Client: The target is a DUF211 domain-containing protein.

Target sequence: MVNQLIHIKRMVIDALKPRETTILDLSKALCLIKGVDEVETTVTEVDVKTETIKLIIKGRDINYEDIVKIMQENSAVIRSVDEINVSKASEETDSLE

Starting antibody Fv: VH: QVQLQESGPGLVKPSETLSLTCTVSGFSVSDYNLHWVRQAPGKGLEWLGVILAGGGTDYNTPFTSRLTISVDTSKNQFSLKLSSVTAADTAVYYCARLDVFPDTHWGQGTLVTVSS VL: EIVLTQSPDFQSVTPKEKVTITCRASQSVFKYLHWYQQKPDQSPKLLIKHATTLESGIPSRFSGSGSGTDFTLTINSLEAEDAATYYCQQSAVVPYTFGQGTKLEIK

Computed backbone of the complex, before any changes:
């Protein structure tokens, strides 16, 4: 796909984090990833030592490898990727004809 | 130098609890997510579960009622307990740091045989 | 959970030949697919991480390709020491899962 790239614009992720890792710190770290513009984080379940969270990540070109890296650095694990929105990033070519 | 080493009894009787300890050096157990994996003789690899660096666990579905993973930060160790074992639990058990960032590391593995 | 299916289960191969092992994931694992080599009585040894990145100290005859659901491990010019069982493993989501394994033998 030399002239067209498929970019991830939005992801919805179900994950588990330690209670000590705040959703504020995790959300800020994810939002700093190049290509990410917004992160919305909701705590969906609380247990003694963990929280289950829903991540909604929006951006221009989201790289899942970078998300996993940040999650691992914050001791979180991803349980599922529930939604993905992709779009073409192709540029319009001028016609000489 | 990162090292992980499994220890524990090599023989466990049916219906009893299998108990293993992983001793870690080169990093703190409190800083990384840590995993247990097993391999039955002649079979493939099976992920058992993880303990998060801050505490808290996530277990593979077949083991949710029988598996406990815990950490002892003062000894730099983490442990596996698997209750109500049967012959099907005979396997080589590995402790591991399975994150590819920064690196993965496996213990050498220890065989646990479940036999009467 | 994400099921990884390897092909073939077993292959007997002549030295110096090219070997291709495939791994198919039941859902996209993006690039979070890794390849291990395991010899008898040893722990798994990481060969390829993130589908294509050769692990330090692994011979360049090993290479990986693919993304999403379809992945390939290639051994160019097989050597006798490459007789082993090979596993793919995904770390995109927990539970982490492994393929059933591919056993390579030397003719």
């Amino acid at each position: 796909m030399v002239n067209q790239l498929i970019h991830i614009k939005r992801m919805v992720i179900d994950a588990l984090k330690p209670r000590e890792t705040t959703i504020l710190d995790l959300s800020k770290a994810l939002c700093l990833i190049k290509g990410v513009d917004e992160v919305e984080t909701t705590v969906t379940e609380v247990d003694v030592k963990t929280e289950t969270i829903k991540l909604i990540i929006k951006g221009r070109d989201i790289n899942y490898e970078d998300i996993v890296k940040i999650m691992q650095e914050n001791s979180a694990v991803i349980r599922s990727v529930d939604e993905i929105n992709v779009s073409k990033a192709s540029e319009e070519t001028d016609s000489l004809e | 130098q990162v090292q992980l080493q499994e220890s524990g009894p090599g023989l466990v009787k049916p219906s009893e609890t299998l108990s293993l300890t992983c001793t870690v050096s080169g990093f703190s157990v409190s800083d990384y997510n840590l995993h247990w994996v097993r391999q039955a003789p002649g079979k493939g690899l099976e992920w058992l579960g993880v303990i998060l660096a801050g505490g808290g666990t996530d277990y593979n579905t077949p083991f949710t009622s029988r598996l406990t993973i815990s950490v002892d930060t003062s000894k730099n160790q983490f442990s596996l307990k698997l209750s109500s074992v049967t012959a099907a639990d005979t396997a080589v058990y590995y402790c591991a740091r399975l994150d590819v960032f920064p690196d993965t590391h496996w213990g050498q593995g220890t065989l646990v045989t479940v036999s009467s | 959970e994400i099921v990884l299916t390897q092909s073939p289960d077993f292959q007997s191969v002549t030295p110096k030949e090219k070997v291709t092992i495939t791994c198919r994931a039941s859902q996209s694992v993006f690039k979070y697919l890794h390849w291990y080599q395991q010899k008898p009585d040893q722990s798994p040894k990481l060969l390829i991480k993130h589908a294509t990145t050769l692990e330090s100290g692994i011979p360049s005859r090993f290479s990986g390709s693919g993304s999403g659901t379809d992945f390939t491990l290639t051994i160019n010019s097989l050597e006798a020491e490459d007789a082993a069982t090979y596993y793919c493993q995904q770390s995109a989501v927990v539970p982490y899962t492994f393929g059933q394994g591919t056993k390579l033998e030397i003719k």

Consultant: All the structures and binding outcomes we discuss are computed predictions, not laboratory measurements.

Client: Numbering each chain sequentially, the first mutant is heavy D99S in CDR-H3, where Asp99 rests against the target's Gln72. What happens?

Consultant: Predicted affinity decreases sharply. The antibody has no reliable placement, so there are no new contacts to read. Serine may be too short, or the loop may depend on the carboxylate.

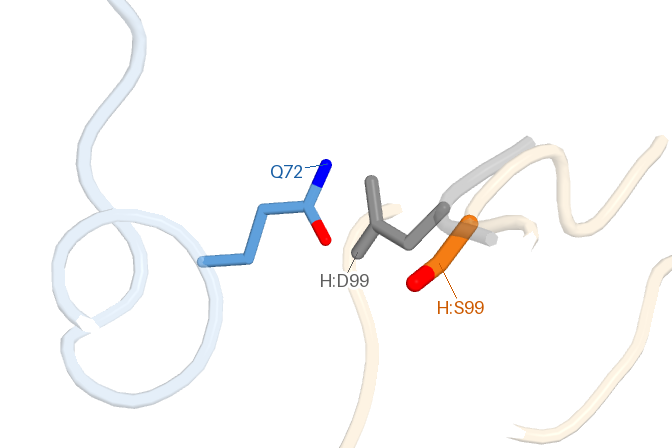
Heavy D99S overlaid on the earlier pose near target Gln72, with the old side chain gray, the new one orange and the target blue. Here and below, any dashes link polar atoms that lie close in one sampled model; some don't hold up in repeat predictions, and the text doesn't count them.

Client: What about heavy N33H? Asn33, in CDR-H1, touches the target's Ser75.

Consultant: It ranks far worse, and the model cannot settle on a complex. A histidine ring may be too bulky where the small amide fits. The starting sequence remains the working design.

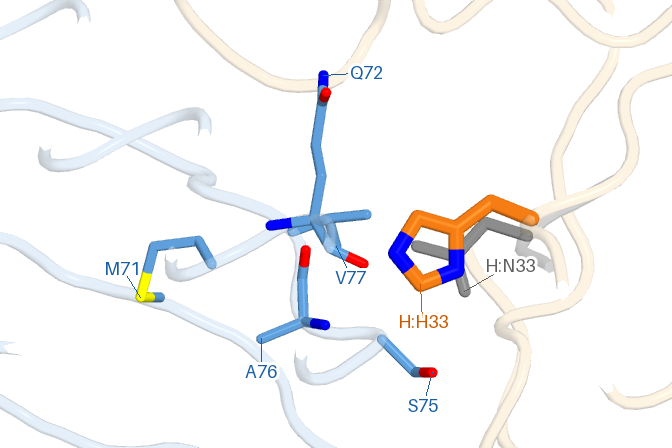
Heavy N33H overlaid on the earlier pose, near target Gln72, Ser75 and Val77.

Client: Next come light Y32F and A92P together. Tyr32 in CDR-L1 lies against target Tyr64, Glu65 and Val68, hydrogen bonding to the Glu65 backbone. Ala92 in CDR-L3 makes a backbone hydrogen bond to target Tyr64.

Consultant: Predicted binding is greatly improved, and this becomes the working design. Both hydrogen bonds disappear, but light Phe32 keeps the same three neighbours and light Pro92 meets target Val68. Heavy Phe101 also gains contact with target Val68 and Gln72, including a backbone hydrogen bond to the latter. Nonpolar packing probably suits this helix, and proline may stiffen its loop, though neither substitution can be credited separately.

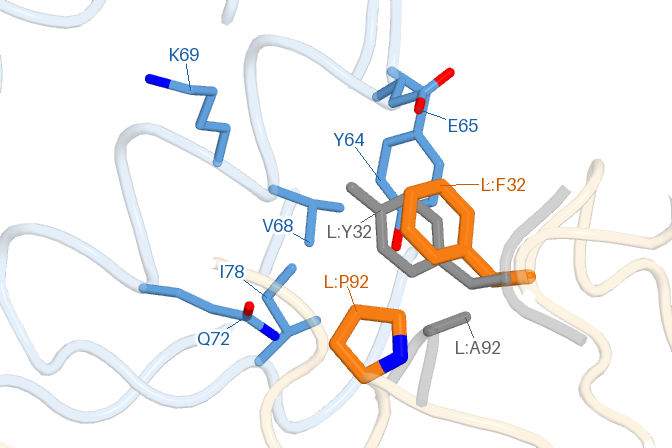
Light Y32F and A92P, with target residues including Tyr64, Glu65 and Val68.

Client: Suppose heavy G56A is paired with heavy D99S. Gly56 in CDR-H2 grazes target Lys49 and Thr50, while Asp99 still contacts target Gln72.

Consultant: Computed binding goes down steeply, leaving no trustworthy structure. D99S was already damaging in the starting design and could explain this, so the effect of alanine stays unknown.

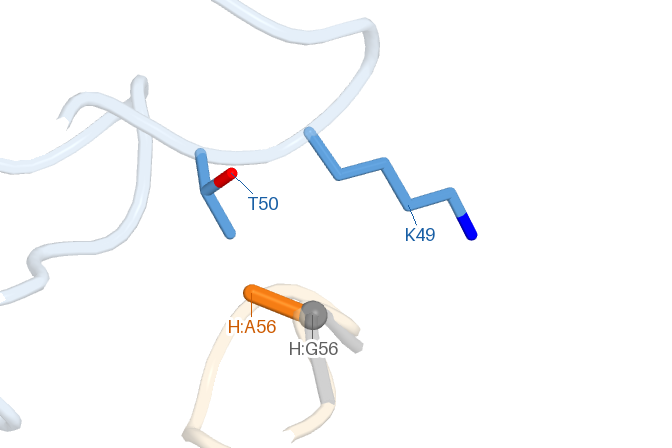
Heavy G56A, with target Lys49 and Thr50.

Client: And light V94M? In CDR-L3, Val94 sits against target Val77 and Arg79, and its backbone hydrogen bonds to that of target Ile78.

Consultant: That is predicted to be harmful. Methionine preserves the backbone bond and the Val77 contact but loses Arg79. A compact, branched side chain seems to fit this strand better than a long, flexible one.

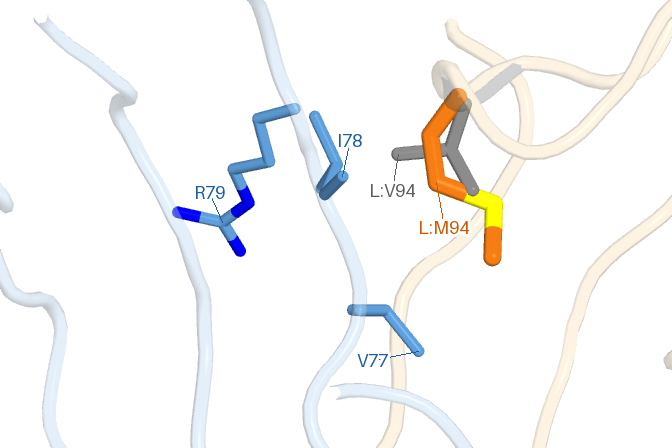
Light V94M beside target Val77, Ile78 and Arg79.

Client: Heavy Phe101 in CDR-H3 covers target Glu65, Val68, Lys69 and Gln72, with that backbone bond to Gln72. How does F101A fare?

Consultant: Predicted binding is reduced. Alanine retains only a glancing contact with Gln72, presumably because a methyl group cannot span neighbouring helical turns as the ring does.

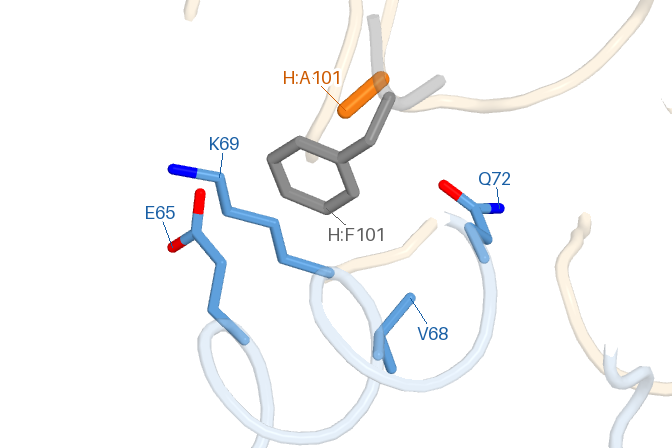
Heavy F101A facing target Glu65, Val68, Lys69 and Gln72.

Client: What if heavy F101T replaces that same ring on the helix?

Consultant: Predicted affinity decreases a great deal. Threonine just brushes target Lys69 and Gln72, and a new salt bridge from light Lys31 to target Glu65 does not compensate. Loss of the ring's broad surface is again the likely cost.

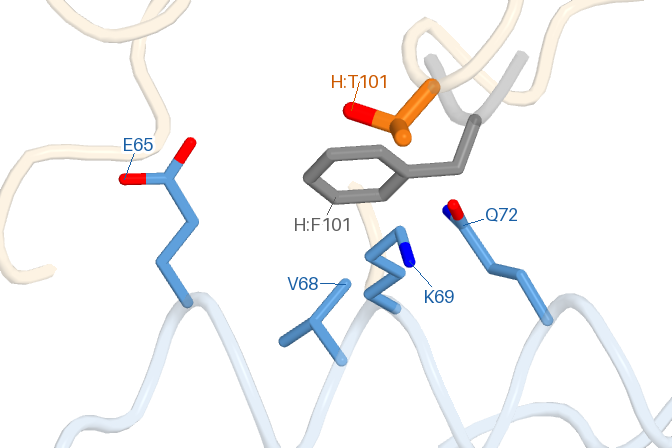
Heavy F101T facing target Glu65, Val68, Lys69 and Gln72.

Client: Take heavy N33H with heavy L52S. Asn33 contacts target Ser75, and Leu52 in CDR-H2 nestles among target Leu16, Lys17, Pro18 and Val77.

Consultant: The pair ranks far worse than the working design, with no dependable binding arrangement. Serine would plausibly give up leucine's hydrophobic packing, but N33H was already harmful alone, so I cannot assign L52S a share.

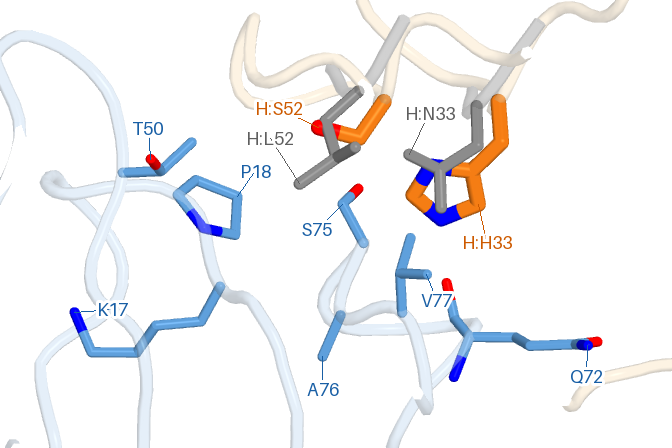
Heavy L52S and N33H overlaid on the earlier pose, near target Lys17, Pro18, Ser75 and Val77.

Client: How about heavy N33D, at that same contact with target Ser75?

Consultant: Predicted binding is strongly reduced, and the antibody's position is uncertain. Aspartate is about the size of asparagine, so bulk cannot explain both substitutions here. The site may need the neutral amide's particular shape and hydrogen bonding pattern.

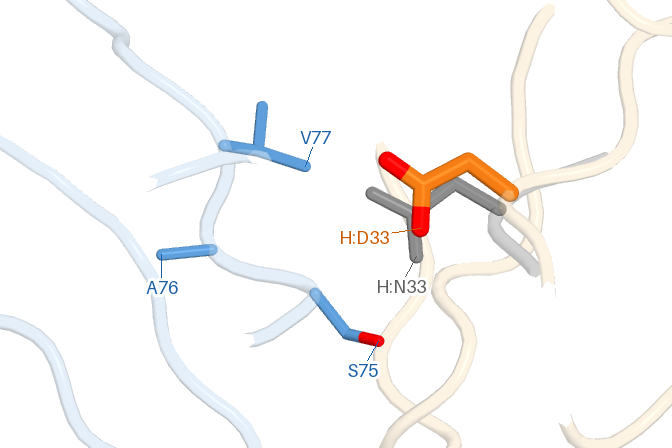
Heavy N33D overlaid on the earlier pose, beside target Ser75, Ala76 and Val77.

Client: Now heavy F101Y with light F30Y. Phe101 lies along the target helix from Glu65 to Gln72, and Phe30 in CDR-L1 touches target Tyr64 and Ile84.

Consultant: Computed binding goes down. Heavy Tyr101 keeps the old contacts and adds a hydrogen bond to target Glu65, while light Tyr30 holds Tyr64 but loses Ile84. A hydroxyl may be unwelcome on that nonpolar patch, although either substitution could be responsible.

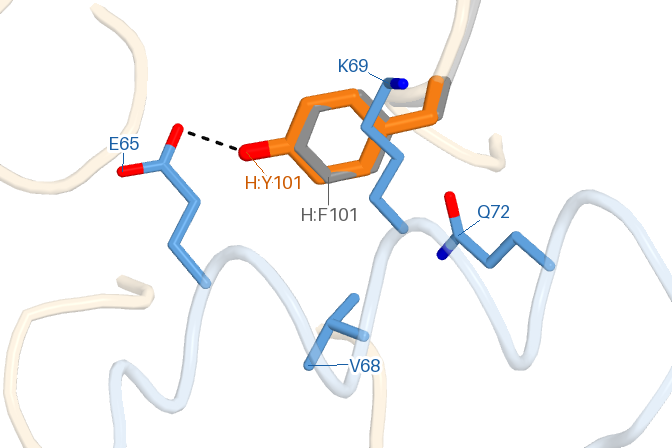
Heavy F101Y, with target Glu65, Val68, Lys69 and Gln72.

Client: Light Lys31 in CDR-L1 has no consistent contact with the target. What does K31S do?

Consultant: Predicted affinity increases, and K31S joins the working design. Serine makes no consistent contact either, so the contacts do not explain the gain.

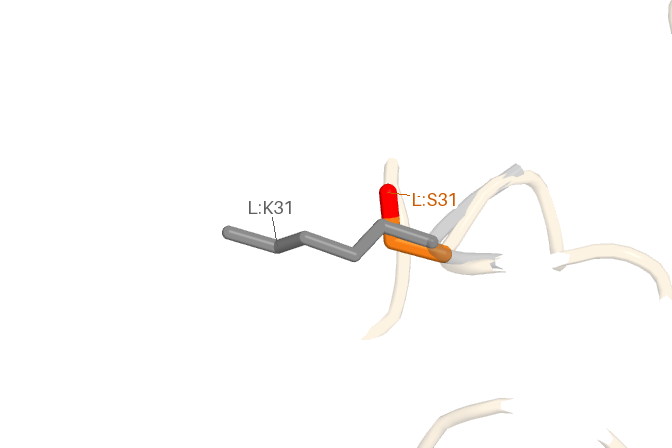
Light K31S, with no target residue near enough to be drawn.

Client: And heavy V100T? Val100 in CDR-H3 only skims target Gln72.

Consultant: It is predicted to be helpful, so it is carried forward too. Heavy Thr100 makes a backbone hydrogen bond to Gln72. Threonine keeps valine's branched shape while adding polarity, which may help the loop settle beside the glutamine.

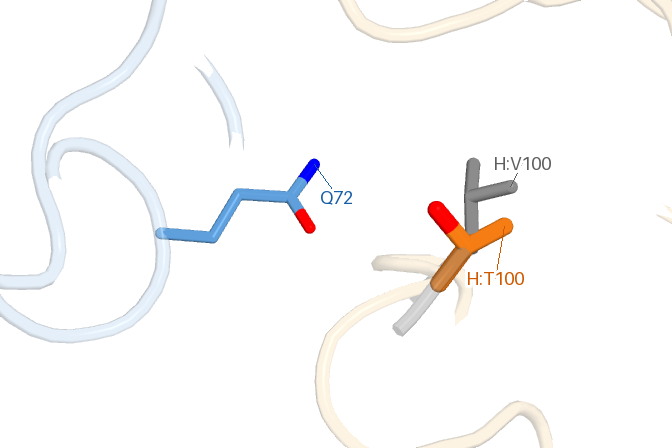
Heavy V100T next to target Gln72.

Client: What of heavy G55S in CDR-H2, where Gly55 lightly touches target Lys49?

Consultant: Predicted binding is essentially unchanged. Serine hydrogen bonds to target Glu20, and light Pro92 and Val93 pick up packing against target Ile78. The new bond may merely replace bonds to water. The working design keeps its glycine.

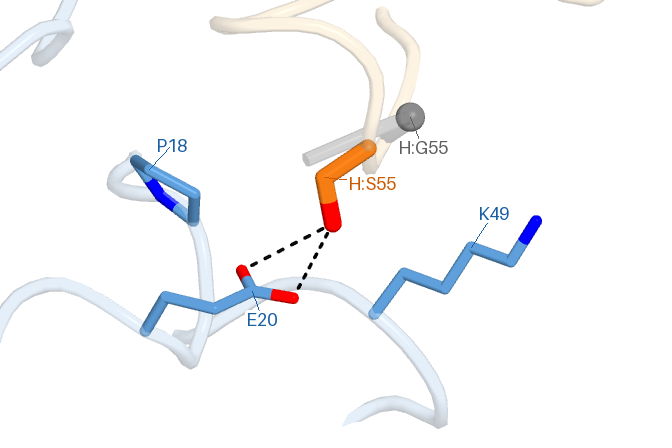
Heavy G55S, with target Pro18, Glu20 and Lys49.

Client: Consider light V93E and V94Y in CDR-L3. Val93 has faint contacts with target Tyr64, Ile78, Arg79 and Ser80. Val94 meets target Val77 and Arg79 and pairs with the Ile78 backbone.

Consultant: This mutant ranks much worse, and the antibody sits differently on the target. Light Glu93 forms a salt bridge with target Lys69, while light Tyr94 hardly reaches target Gln72 and the strand pairing is gone. The added charge, the larger ring or both may be incompatible with the original fit.

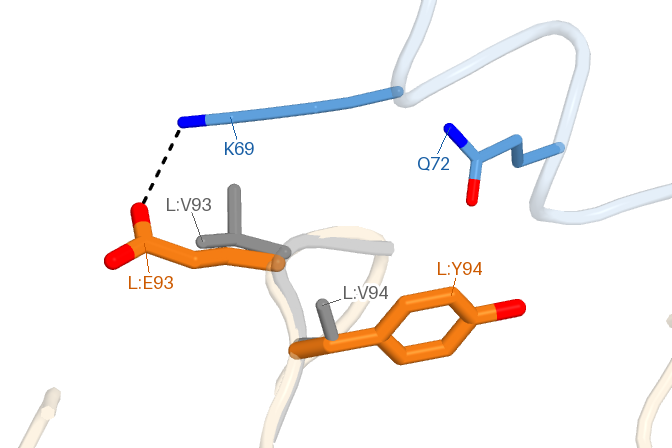
Light V94Y and V93E near target Lys69 and Gln72, with the previous binder overlaid on the new pose.

Client: What about heavy F101D with light F30W? Phe101 spans target Glu65, Val68, Lys69 and Gln72, and Phe30 leans on target Tyr64 and Ile84.

Consultant: Computed binding goes down substantially. Light Trp30 keeps both neighbours and adds target Met11 and Val81, light Ser31 hydrogen bonds to target Glu65, and light Val93 gains target Ile78. However, heavy Asp101 scarcely contacts target Lys69 and Gln72, and heavy Thr100 loses its bond to Gln72. Given the alanine and threonine results, losing the heavy Phe101 ring is the likelier cause. Tryptophan's own effect is unresolved.

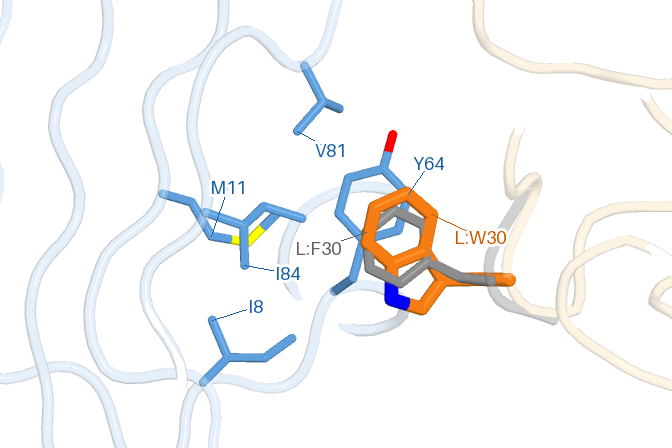
Light F30W among target Ile8, Met11, Tyr64, Val81 and Ile84.

Client: Which design ranks best overall?

Consultant: The one carrying light Y32F, A92P and K31S with heavy V100T. It ranks far better than the start, and its interface is predicted with confidence.

Its sequence is: VH: QVQLQESGPGLVKPSETLSLTCTVSGFSVSDYNLHWVRQAPGKGLEWLGVILAGGGTDYNTPFTSRLTISVDTSKNQFSLKLSSVTAADTAVYYCARLDTFPDTHWGQGTLVTVSS VL: EIVLTQSPDFQSVTPKEKVTITCRASQSVFSFLHWYQQKPDQSPKLLIKHATTLESGIPSRFSGSGSGTDFTLTINSLEAEDAATYYCQQSPVVPYTFGQGTKLEIK

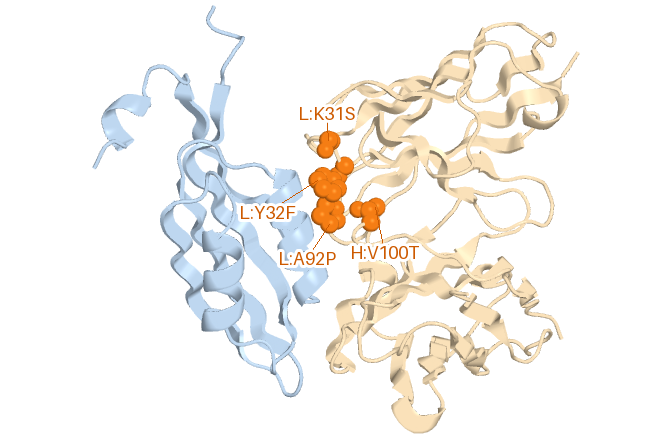
The whole final complex, with the target pale blue, the binder pale orange and side chains that differ from the start as orange spheres.

Client: So what does this target want from a binder?

Consultant: The predictions favor nonpolar rings over the target helix from Tyr64 to Gln72: phenylalanine at heavy 101 and light 30, plus light Phe32 and Pro92, which are supported as a pair. They also prefer threonine at heavy 100, beside target Gln72, and serine over lysine at light 31.

Along the target's strands, they favor compact valine at light 94, its backbone paired with target Ile78. Heavy Leu52 supplies hydrophobic packing and heavy Asp58 a salt bridge to target Arg79, though neither is varied on its own. Heavy Asn33 near target Ser75 and heavy Asp99 near target Gln72 are best retained, however modest their contacts look.

They disfavor small or polar replacements for the heavy 101 ring, histidine or aspartate at heavy 33, serine at heavy 99, and larger side chains at light 94. An extra hydrogen bond or salt bridge is no assurance of better predicted binding, especially when existing packing is lost along the way.